# Recognition of a ribosome silencing factor by a helical minibinder

A surface that mixes hydrophobic side chains with acidic ones poses a double problem: a binder must cover the first without depriving the second of polar partners. The ribosome silencing factor from Vampirovibrio presents such a site, with aromatic and aliphatic residues spread over strands, helices and loops, and carboxylates scattered among them.

Target sequence: MTQTPQNTMSAFELAVLAANLAEAKKASETLVLDTGKVSYLADYFVICTGDSPAQIRTIADEIDKAFRKHGQVRIGSELDKTYRWCLLDYGDVVIHVMHRNEREFYQLENFWSHANVVAPEKWLNRSLPEAS

Starting binder, 65 residues: MKKIKEFLDKYGAPFFKFFKYLARKRKQNGSEEIEEMFEKLFEKFLKRAKENGVDPEEVIKALLQ

Backbone model:
Amino acid sequence: MTQTPQNTMSAFELAVLAANLAEAKKASETLVLDTGKVSYLADYFVICTGDSPAQIRTIADEIDKAFRKHGQVRIGSELDKTYRWCLLDYGDVVIHVMHRNEREFYQLENFWSHANVVAPEKWLNRSLPEAS
Amino acid sequence: MKKIKEFLDKYGAPFFKFFKYLARKRKQNGSEEIEEMFEKLFEKFLKRAKENGVDPEEVIKALLQ
Repeated sequence: MTQTPQNTMSAFELAVLAANLAEAKKASETLVLDTGKVSYLADYFVICTGDSPAQIRTIADEIDKAFRKHGQVRIGSELDKTYRWCLLDYGDVVIHVMHRNEREFYQLENFWSHANVVAPEKWLNRSLPEAS
Repeated sequence: MKKIKEFLDKYGAPFFKFFKYLARKRKQNGSEEIEEMFEKLFEKFLKRAKENGVDPEEVIKALLQ
């Protein structure tokens, strides 16, 4: 019986946290998609691009660490040893940290062309309910 | 055979993690969205095999074993 690990952030706020952490680690082409009304896969997808295995690992690790502080448990996700495409599944929020080559080849965001794109001015460097 | 193994080691593992995610979601909400994603993404994966000089049919045979 514990009172500590509770989710205090909405799916939107978690997506914003992930996007900002990715940007802090120099991810590029970060995209936040509001998918809950058009997809059963998640409420939000965050897709970002890295250019090296080390960068991609750092982005994924920082996001997972922060999400765990907010009571999020990663679902069935195992990091790819090549670090070309890391999927972090938290249920309502799913994060893809992809090598540029994988990002350009698969163009996953095209599956949600009907979703609202959360404009960067709505998430970049925004104050969030406390997590750290 | 060596070429197929190298292709699968480099491009297979990350791709199949996403397939496992889609399979989990299909069990929860089986939908045309998920089935379309399976088909389109696998087609792209096989196209990548061809671009790497690997016969897509041999990839399929290797995956079915």

In the starting complex, the binder's first helix laid F18 and Y21 across target strands bearing W85, L87, D89 and H96. Its second helix ran from the target loop at S39, past F111 and Y106, to E102. Each candidate below was made from the running best and compared with it. All structures and effects described here were predicted by computation, and none was tested by experiment.

## K17V/S31T/I34V

For K17V/S31T/I34V, predicted binding to the target was higher. Binder K17 had hydrogen-bonded to the backbone of target E78. Valine gave up that bond, stayed against L79 and D80, and reached L87, while binder R24 gained a salt bridge to E78. Binder position 31 remained out of steady contact, and V34 only grazed target L41. A small nonpolar group plausibly suited the leucines near position 17, although its share was not isolated. This candidate became the running best.

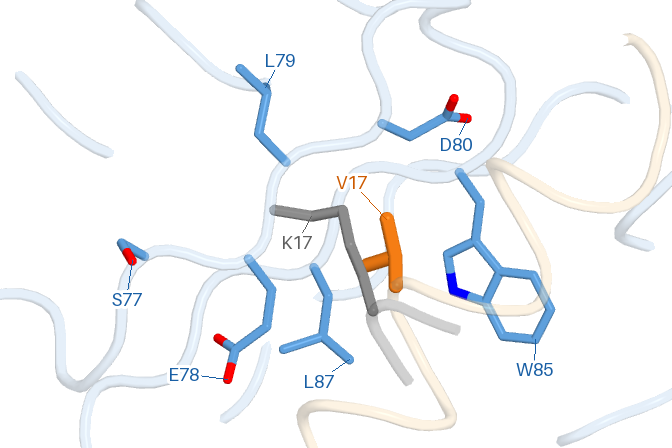
K17V near target L79, D80 and L87, with the old side chain gray, the new one orange and target residues blue. In every panel, a dashed line is a polar contact in that particular model; the text follows the consensus of the predictions, so the two can differ.

## Y21W/E33Y/E36L

Carrying Y21W/E33Y/E36L, the binder was predicted to be much weaker than the running best. Binder W21 covered more of the target and hydrogen-bonded to its D89. Binder Y33, however, lost the glutamate's hydrogen bonds to target S39 and the Y40 backbone, and position 36 made no lasting contact. Release of that loop was a likely cost.

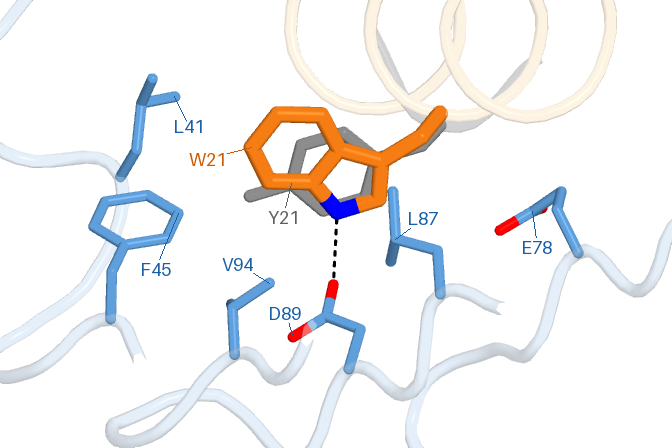
Y21W among target L41, F45, L87, D89 and V94.

## F15K

The computed effect of F15K on binding was strongly unfavorable. Binder F15 had rested against target Y106, whereas lysine found no stable partner, and binder P14 lost contact with target D80. Exchanging a ring for a flexible, charged chain may have loosened this end of the helix.

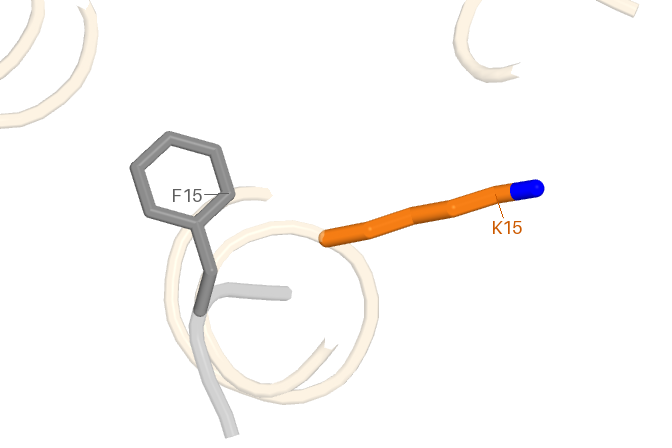
F15K, with the old binder laid onto the new pose and no target residue close enough to draw.

## R48K

Predicted affinity following R48K turned out far lower. Lysine still lay against target F105 but lost the salt bridge to E102, and a new hydrogen bond from binder E33 to target W112 did not compensate. Positive charge alone seemed insufficient in this setting, perhaps because arginine reaches farther and offers a carboxylate a broader hydrogen-bonding edge.

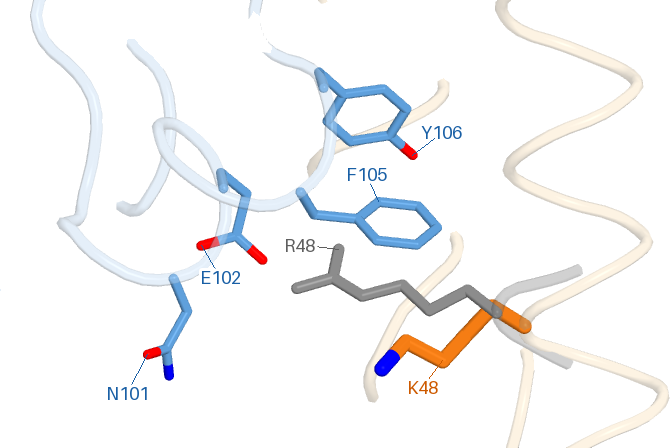
R48K beside target E102, F105 and Y106.

## Y21P/R24V/M37R

The Y21P/R24V/M37R variant was modelled to bind much worse, in a shifted pose. Binder P21 and V24 both disengaged, removing the tyrosine's cover of target L87 and V94 and the arginine's salt bridges to E78 and D89. Binder R37 hydrogen-bonded to the target backbone at V38 and F111 but left target L41. Proline also tends to disrupt helices, so several causes were plausible.

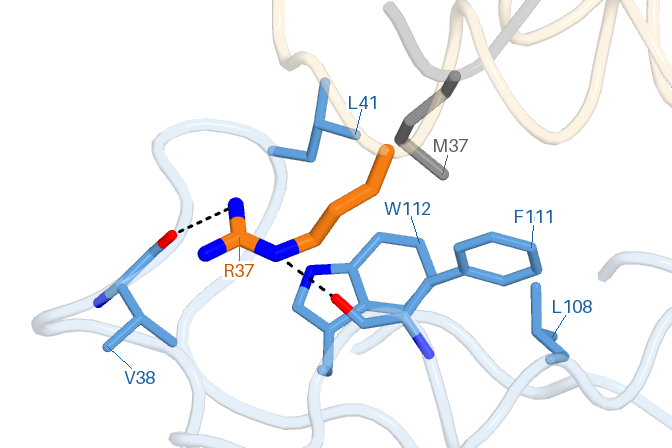
M37R near target V38, L41, F111 and W112.

## F18Y

On the prediction, F18Y was a loss for binding. Both rings met target W85, L87, H96 and L108, so the contacts did not explain the difference. One possibility was that the added hydroxyl shed water in this largely nonpolar patch without earning a hydrogen bond in return.

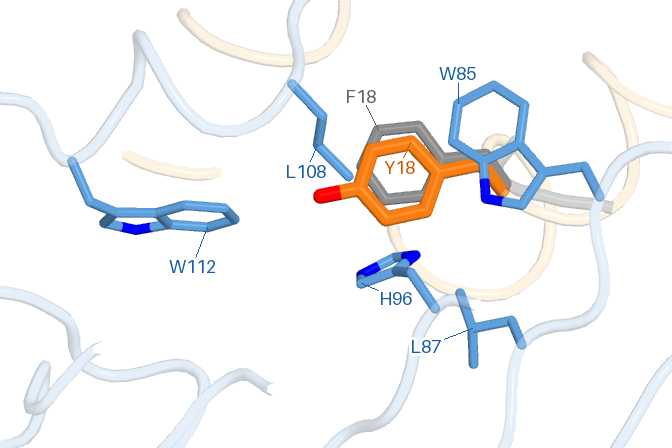
F18Y against target W85, L87, H96 and L108.

## E33W

For E33W, computed binding to the target was far lower. Tryptophan spread over target S39, L41, F111 and W112 but gave up the hydrogen bonds to S39 and the Y40 backbone. This single replacement suggested that a carboxylate accepting bonds from the loop was worth more than added nonpolar surface.

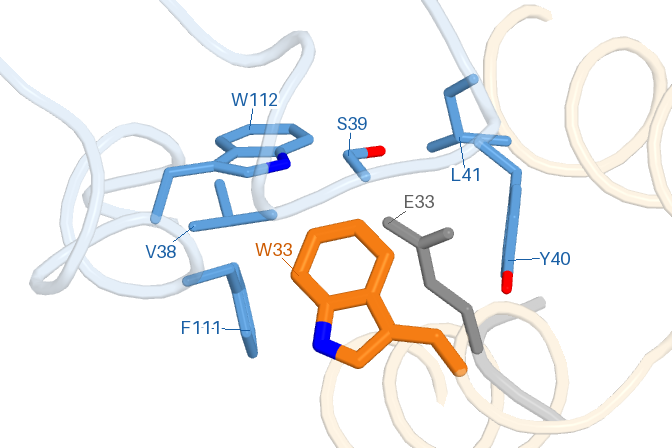
E33W beside target S39, Y40, L41, F111 and W112.

## K20A/E33N/K40D

Carrying K20A/E33N/K40D, the binder was expected to be weaker than the running best. Binder A20 settled against target E78, and D40 kept the lysine's contact with target F111. Binder N33, shorter than glutamate and uncharged, lost hold of the S39 loop. That loss may have been responsible, but the replacements also made the binder more negative overall, opposite an acidic site.

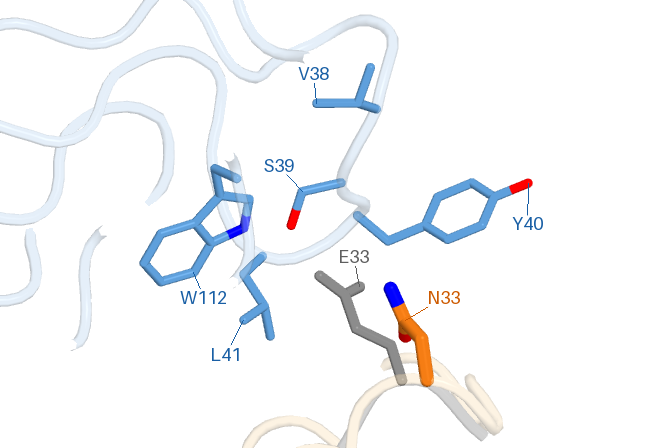
E33N near target S39, Y40 and L41.

## M1S/K27R/K40Q

The predicted effect of M1S/K27R/K40Q on binding was favorable. Binder positions 1 and 27 had no persistent target contact before or after, and Q40 leaned on target F111 as lysine had. Binder T31 gained a contact with target Y40, but little else accounted for the improvement. All three replacements passed into the running best.

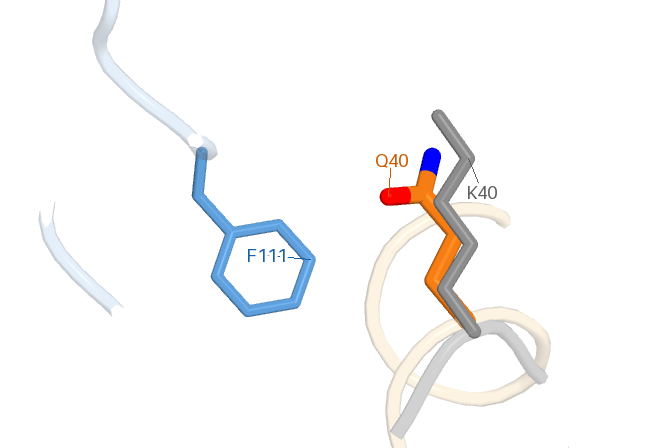
K40Q beside target F111.

## P14I/Y21R/K44V

Modelled affinity following P14I/Y21R/K44V turned out far lower, and the binder adopted a different pose. Its P14 had nestled among target D80, R84, W85 and E102, whereas I14 lay against Y106, L108 and F111. Binder position 44 moved from target Y106 to F111, W112 and H114. Although binder R21 formed a salt bridge with target D89, it no longer covered L87. The new contacts apparently made a poor substitute for the original fit.

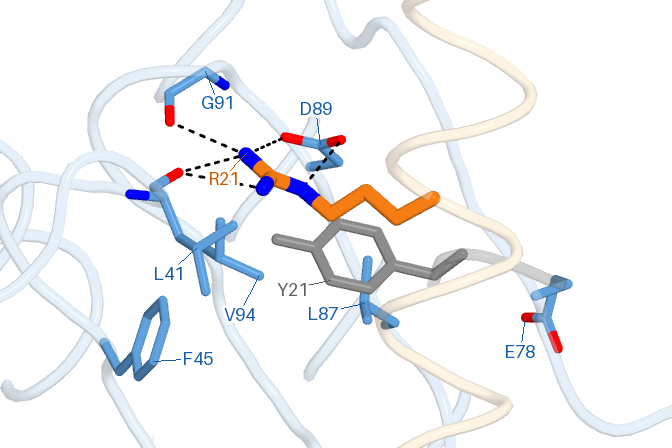
Y21R near target L41, D89, G91 and V94.

## F18Y/L41F/F45W

The F18Y/L41F/F45W variant was predicted to bind much worse. On the binder, Y18 kept the same neighbors, F41 reached target W85 as well as Y106, and W45 only brushed Y106, as its predecessor had. Binder P14 lost target D80. F18Y had already been unfavorable alone, and the two larger side chains may have added crowding.

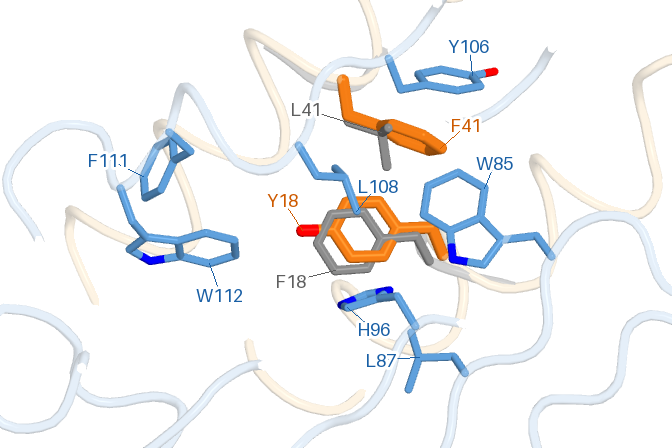
F18Y/L41F among target W85, L87, H96, Y106 and L108.

## Y21L/E33G/F45N

By computation, Y21L/E33G/F45N was a heavy loss for binding. No reliable arrangement of the complex emerged, so new contacts could not be assigned. The binder had surrendered the ring over target L87 and the carboxylate at target S39. Glycine and asparagine, both poor helix formers, may also have weakened its second helix.

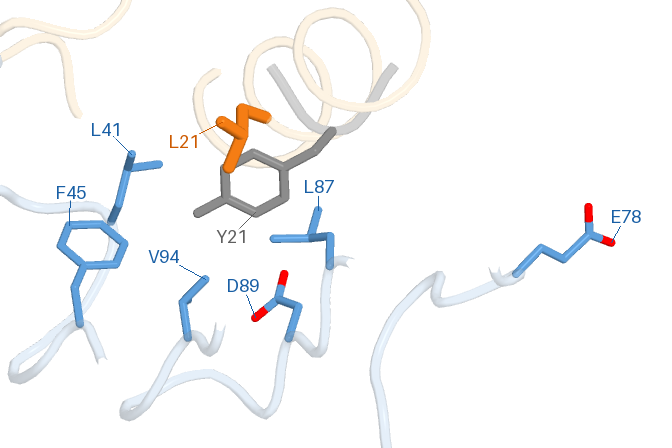
Y21L with target L41, L87, D89 and V94.

## F18V/L22F/E33D

For F18V/L22F/E33D, expected binding to the target was lower. Binder V18 retained target W85 but no longer reached L87, H96 or L108, and F22 remained only marginally in touch with target L41. Binder D33 kept the negative charge yet lost the loop hydrogen bonds. Insufficient reach at positions 18 and 33 was a reasonable reading, though their effects could not be separated.

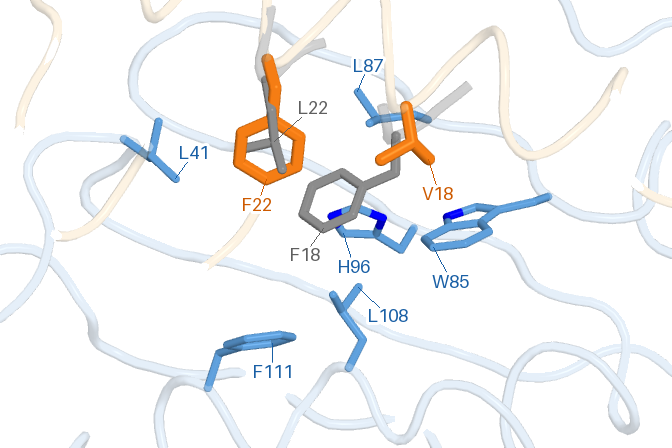
F18V/L22F near target L41, W85, L87, H96 and L108.

## Y21W/L41Y/R48L

Carrying Y21W/L41Y/R48L, the binder was predicted to be about as strong as the running best. Its W21 added target F45, V94 and a hydrogen bond to D89, while its Y41 extended from target Y106 to L108 and F111. Binder L48 kept target F105 but forfeited the E102 salt bridge. Broader aromatic contact may have offset that loss, which implied that neither a tryptophan at 21 nor a missing bridge was prohibitive in every setting. The replacements were not retained.

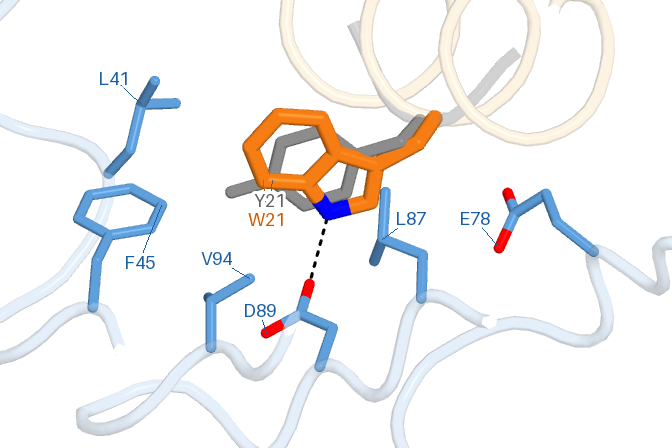
Y21W against target L41, F45, L87, D89 and V94.

## F19Y

The modelled effect of F19Y on binding was essentially null. Neither ring engaged the target steadily, which probably explained why a hydroxyl was tolerated here and not at position 18. Binder V17 gained some contacts while P14 and R24 lost some, and the running best kept F19.

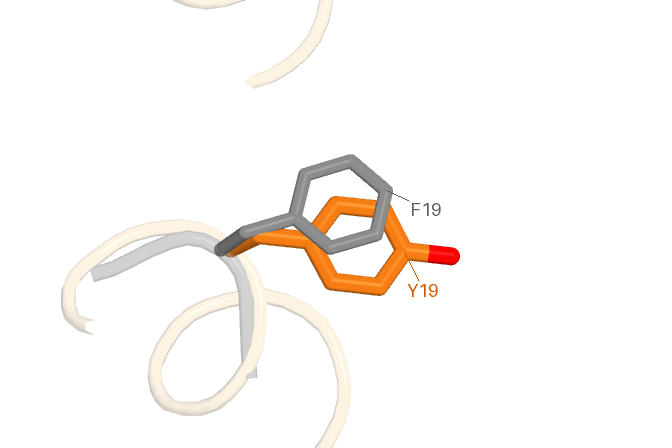
F19Y, with no target residue near enough to draw.

## V17N

Computed affinity following V17N turned out lower. Valine had fitted against target L79, D80 and L87, whereas asparagine merely skimmed the target from S77 to D80. Since the two are similar in size, the result pointed to nonpolar character and shape as the useful properties here.

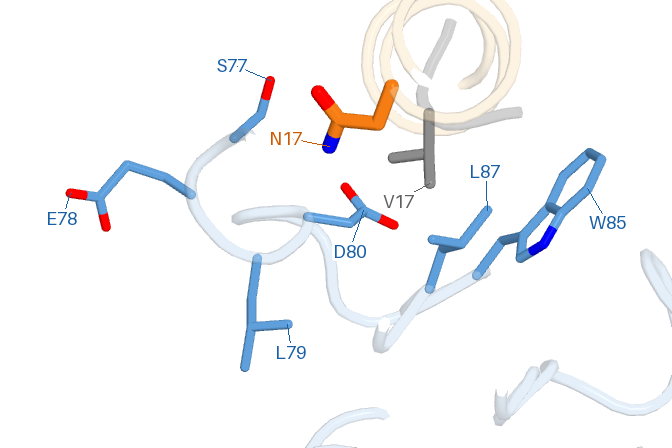
V17N beside target S77, E78, L79, D80 and L87.

## R48Y

The R48Y variant was expected to bind much worse. Tyrosine preserved the contact with target F105 but could not form a salt bridge with E102, which also lost its contact with binder P14. As with lysine, touching F105 seemed too little when nothing made up for the missing ion pair.

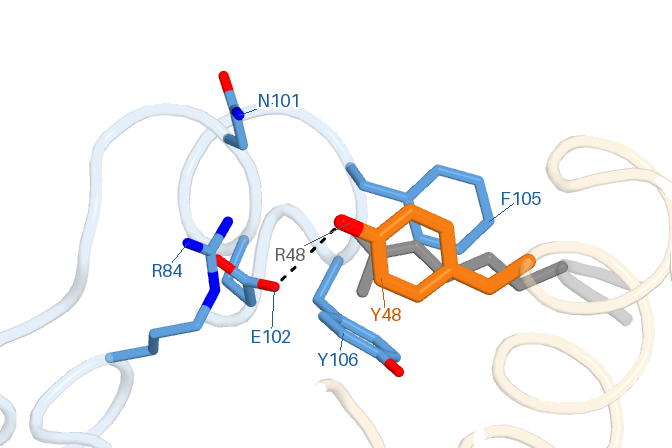
R48Y near target E102, F105 and Y106.

## F38I

In the prediction, F38I was a gain for binding. Neither side chain at binder position 38 held a steady contact with the target, so the interface offered no explanation. Isoleucine might have fitted better within the binder itself. The replacement joined the running best.

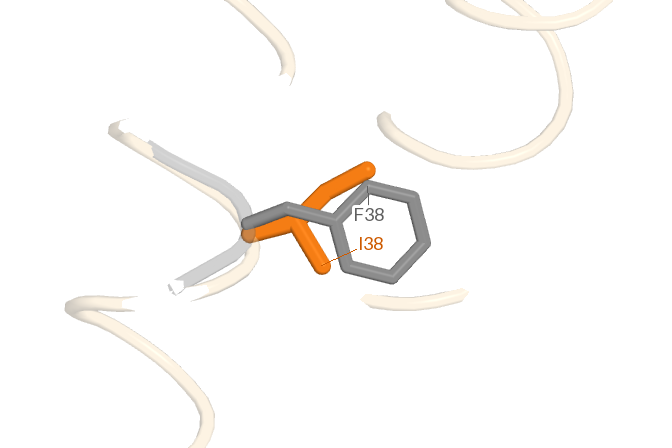
F38I, with no target residue within drawing range.

## F18I/L22Y/R24T

For F18I/L22Y/R24T, predicted binding to the target was far lower. Binder I18 lost target H96 and L108, although Y22 reached L87 and hydrogen-bonded to H96. Binder T24 abandoned the arginine's salt bridges to target E78 and D89 and its bond to the I75 backbone, and binder P14 lost several neighbors. The new contacts apparently could not repay these losses along the first helix.

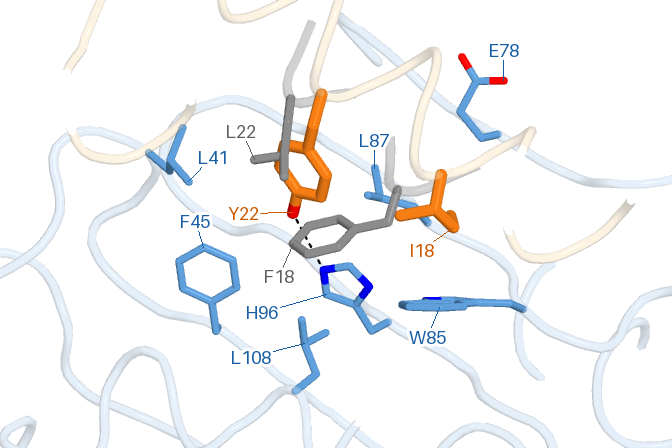
F18I/L22Y among target W85, L87, H96 and L108.

## The final design

The best design overall was the F38I candidate, which carried M1S/K17V/K27R/S31T/I34V/F38I/K40Q relative to the start. It was predicted to bind far better than the starting binder, with a confidently modelled interface.

Final sequence: SKKIKEFLDKYGAPFFVFFKYLARKRRQNGTEEVEEMIEQLFEKFLKRAKENGVDPEEVIKALLQ

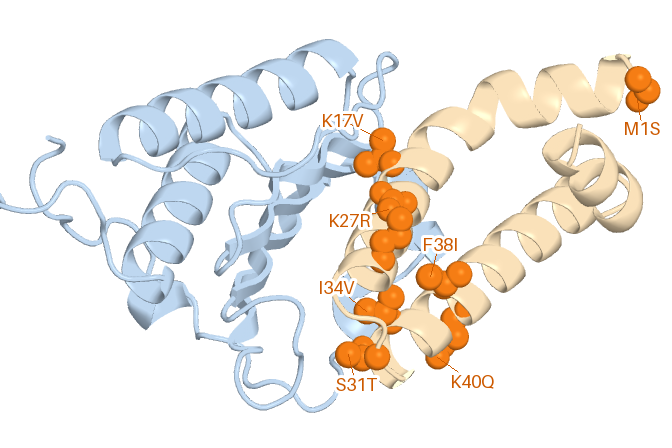
The whole final complex, with the target pale blue, the binder pale orange and side chains that differ from the start as orange spheres.

## What this target wants from a binder

Along the first helix, the predictions favored a largely nonpolar face: phenylalanine at binder position 18 against target W85, L87, H96 and L108, valine at 17 beside target L79 and L87, and phenylalanine over lysine at 15. Binder P14, an aromatic ring at 21 over target L87, and R24 bridging target E78 and D89 completed that face, although the evidence for these came only from combined replacements.

Along the second helix, they favored long polar side chains at both ends of the contact: glutamate at 33 for target S39 and the Y40 backbone, and arginine at 48 for target E102. Between them, binder M37, Q40, L41 and K44 covered the target's aromatic F105, Y106, F111 and W112. Isoleucine at binder position 38 was preferred even without direct contact.

The predictions argued against adding polarity at binder positions 15, 17 and 18, exchanging E33 for a shorter or aromatic residue, and giving up the arginine salt bridges without compensation. A larger contact area was not reliably rewarded when it came at the price of a well-placed polar interaction.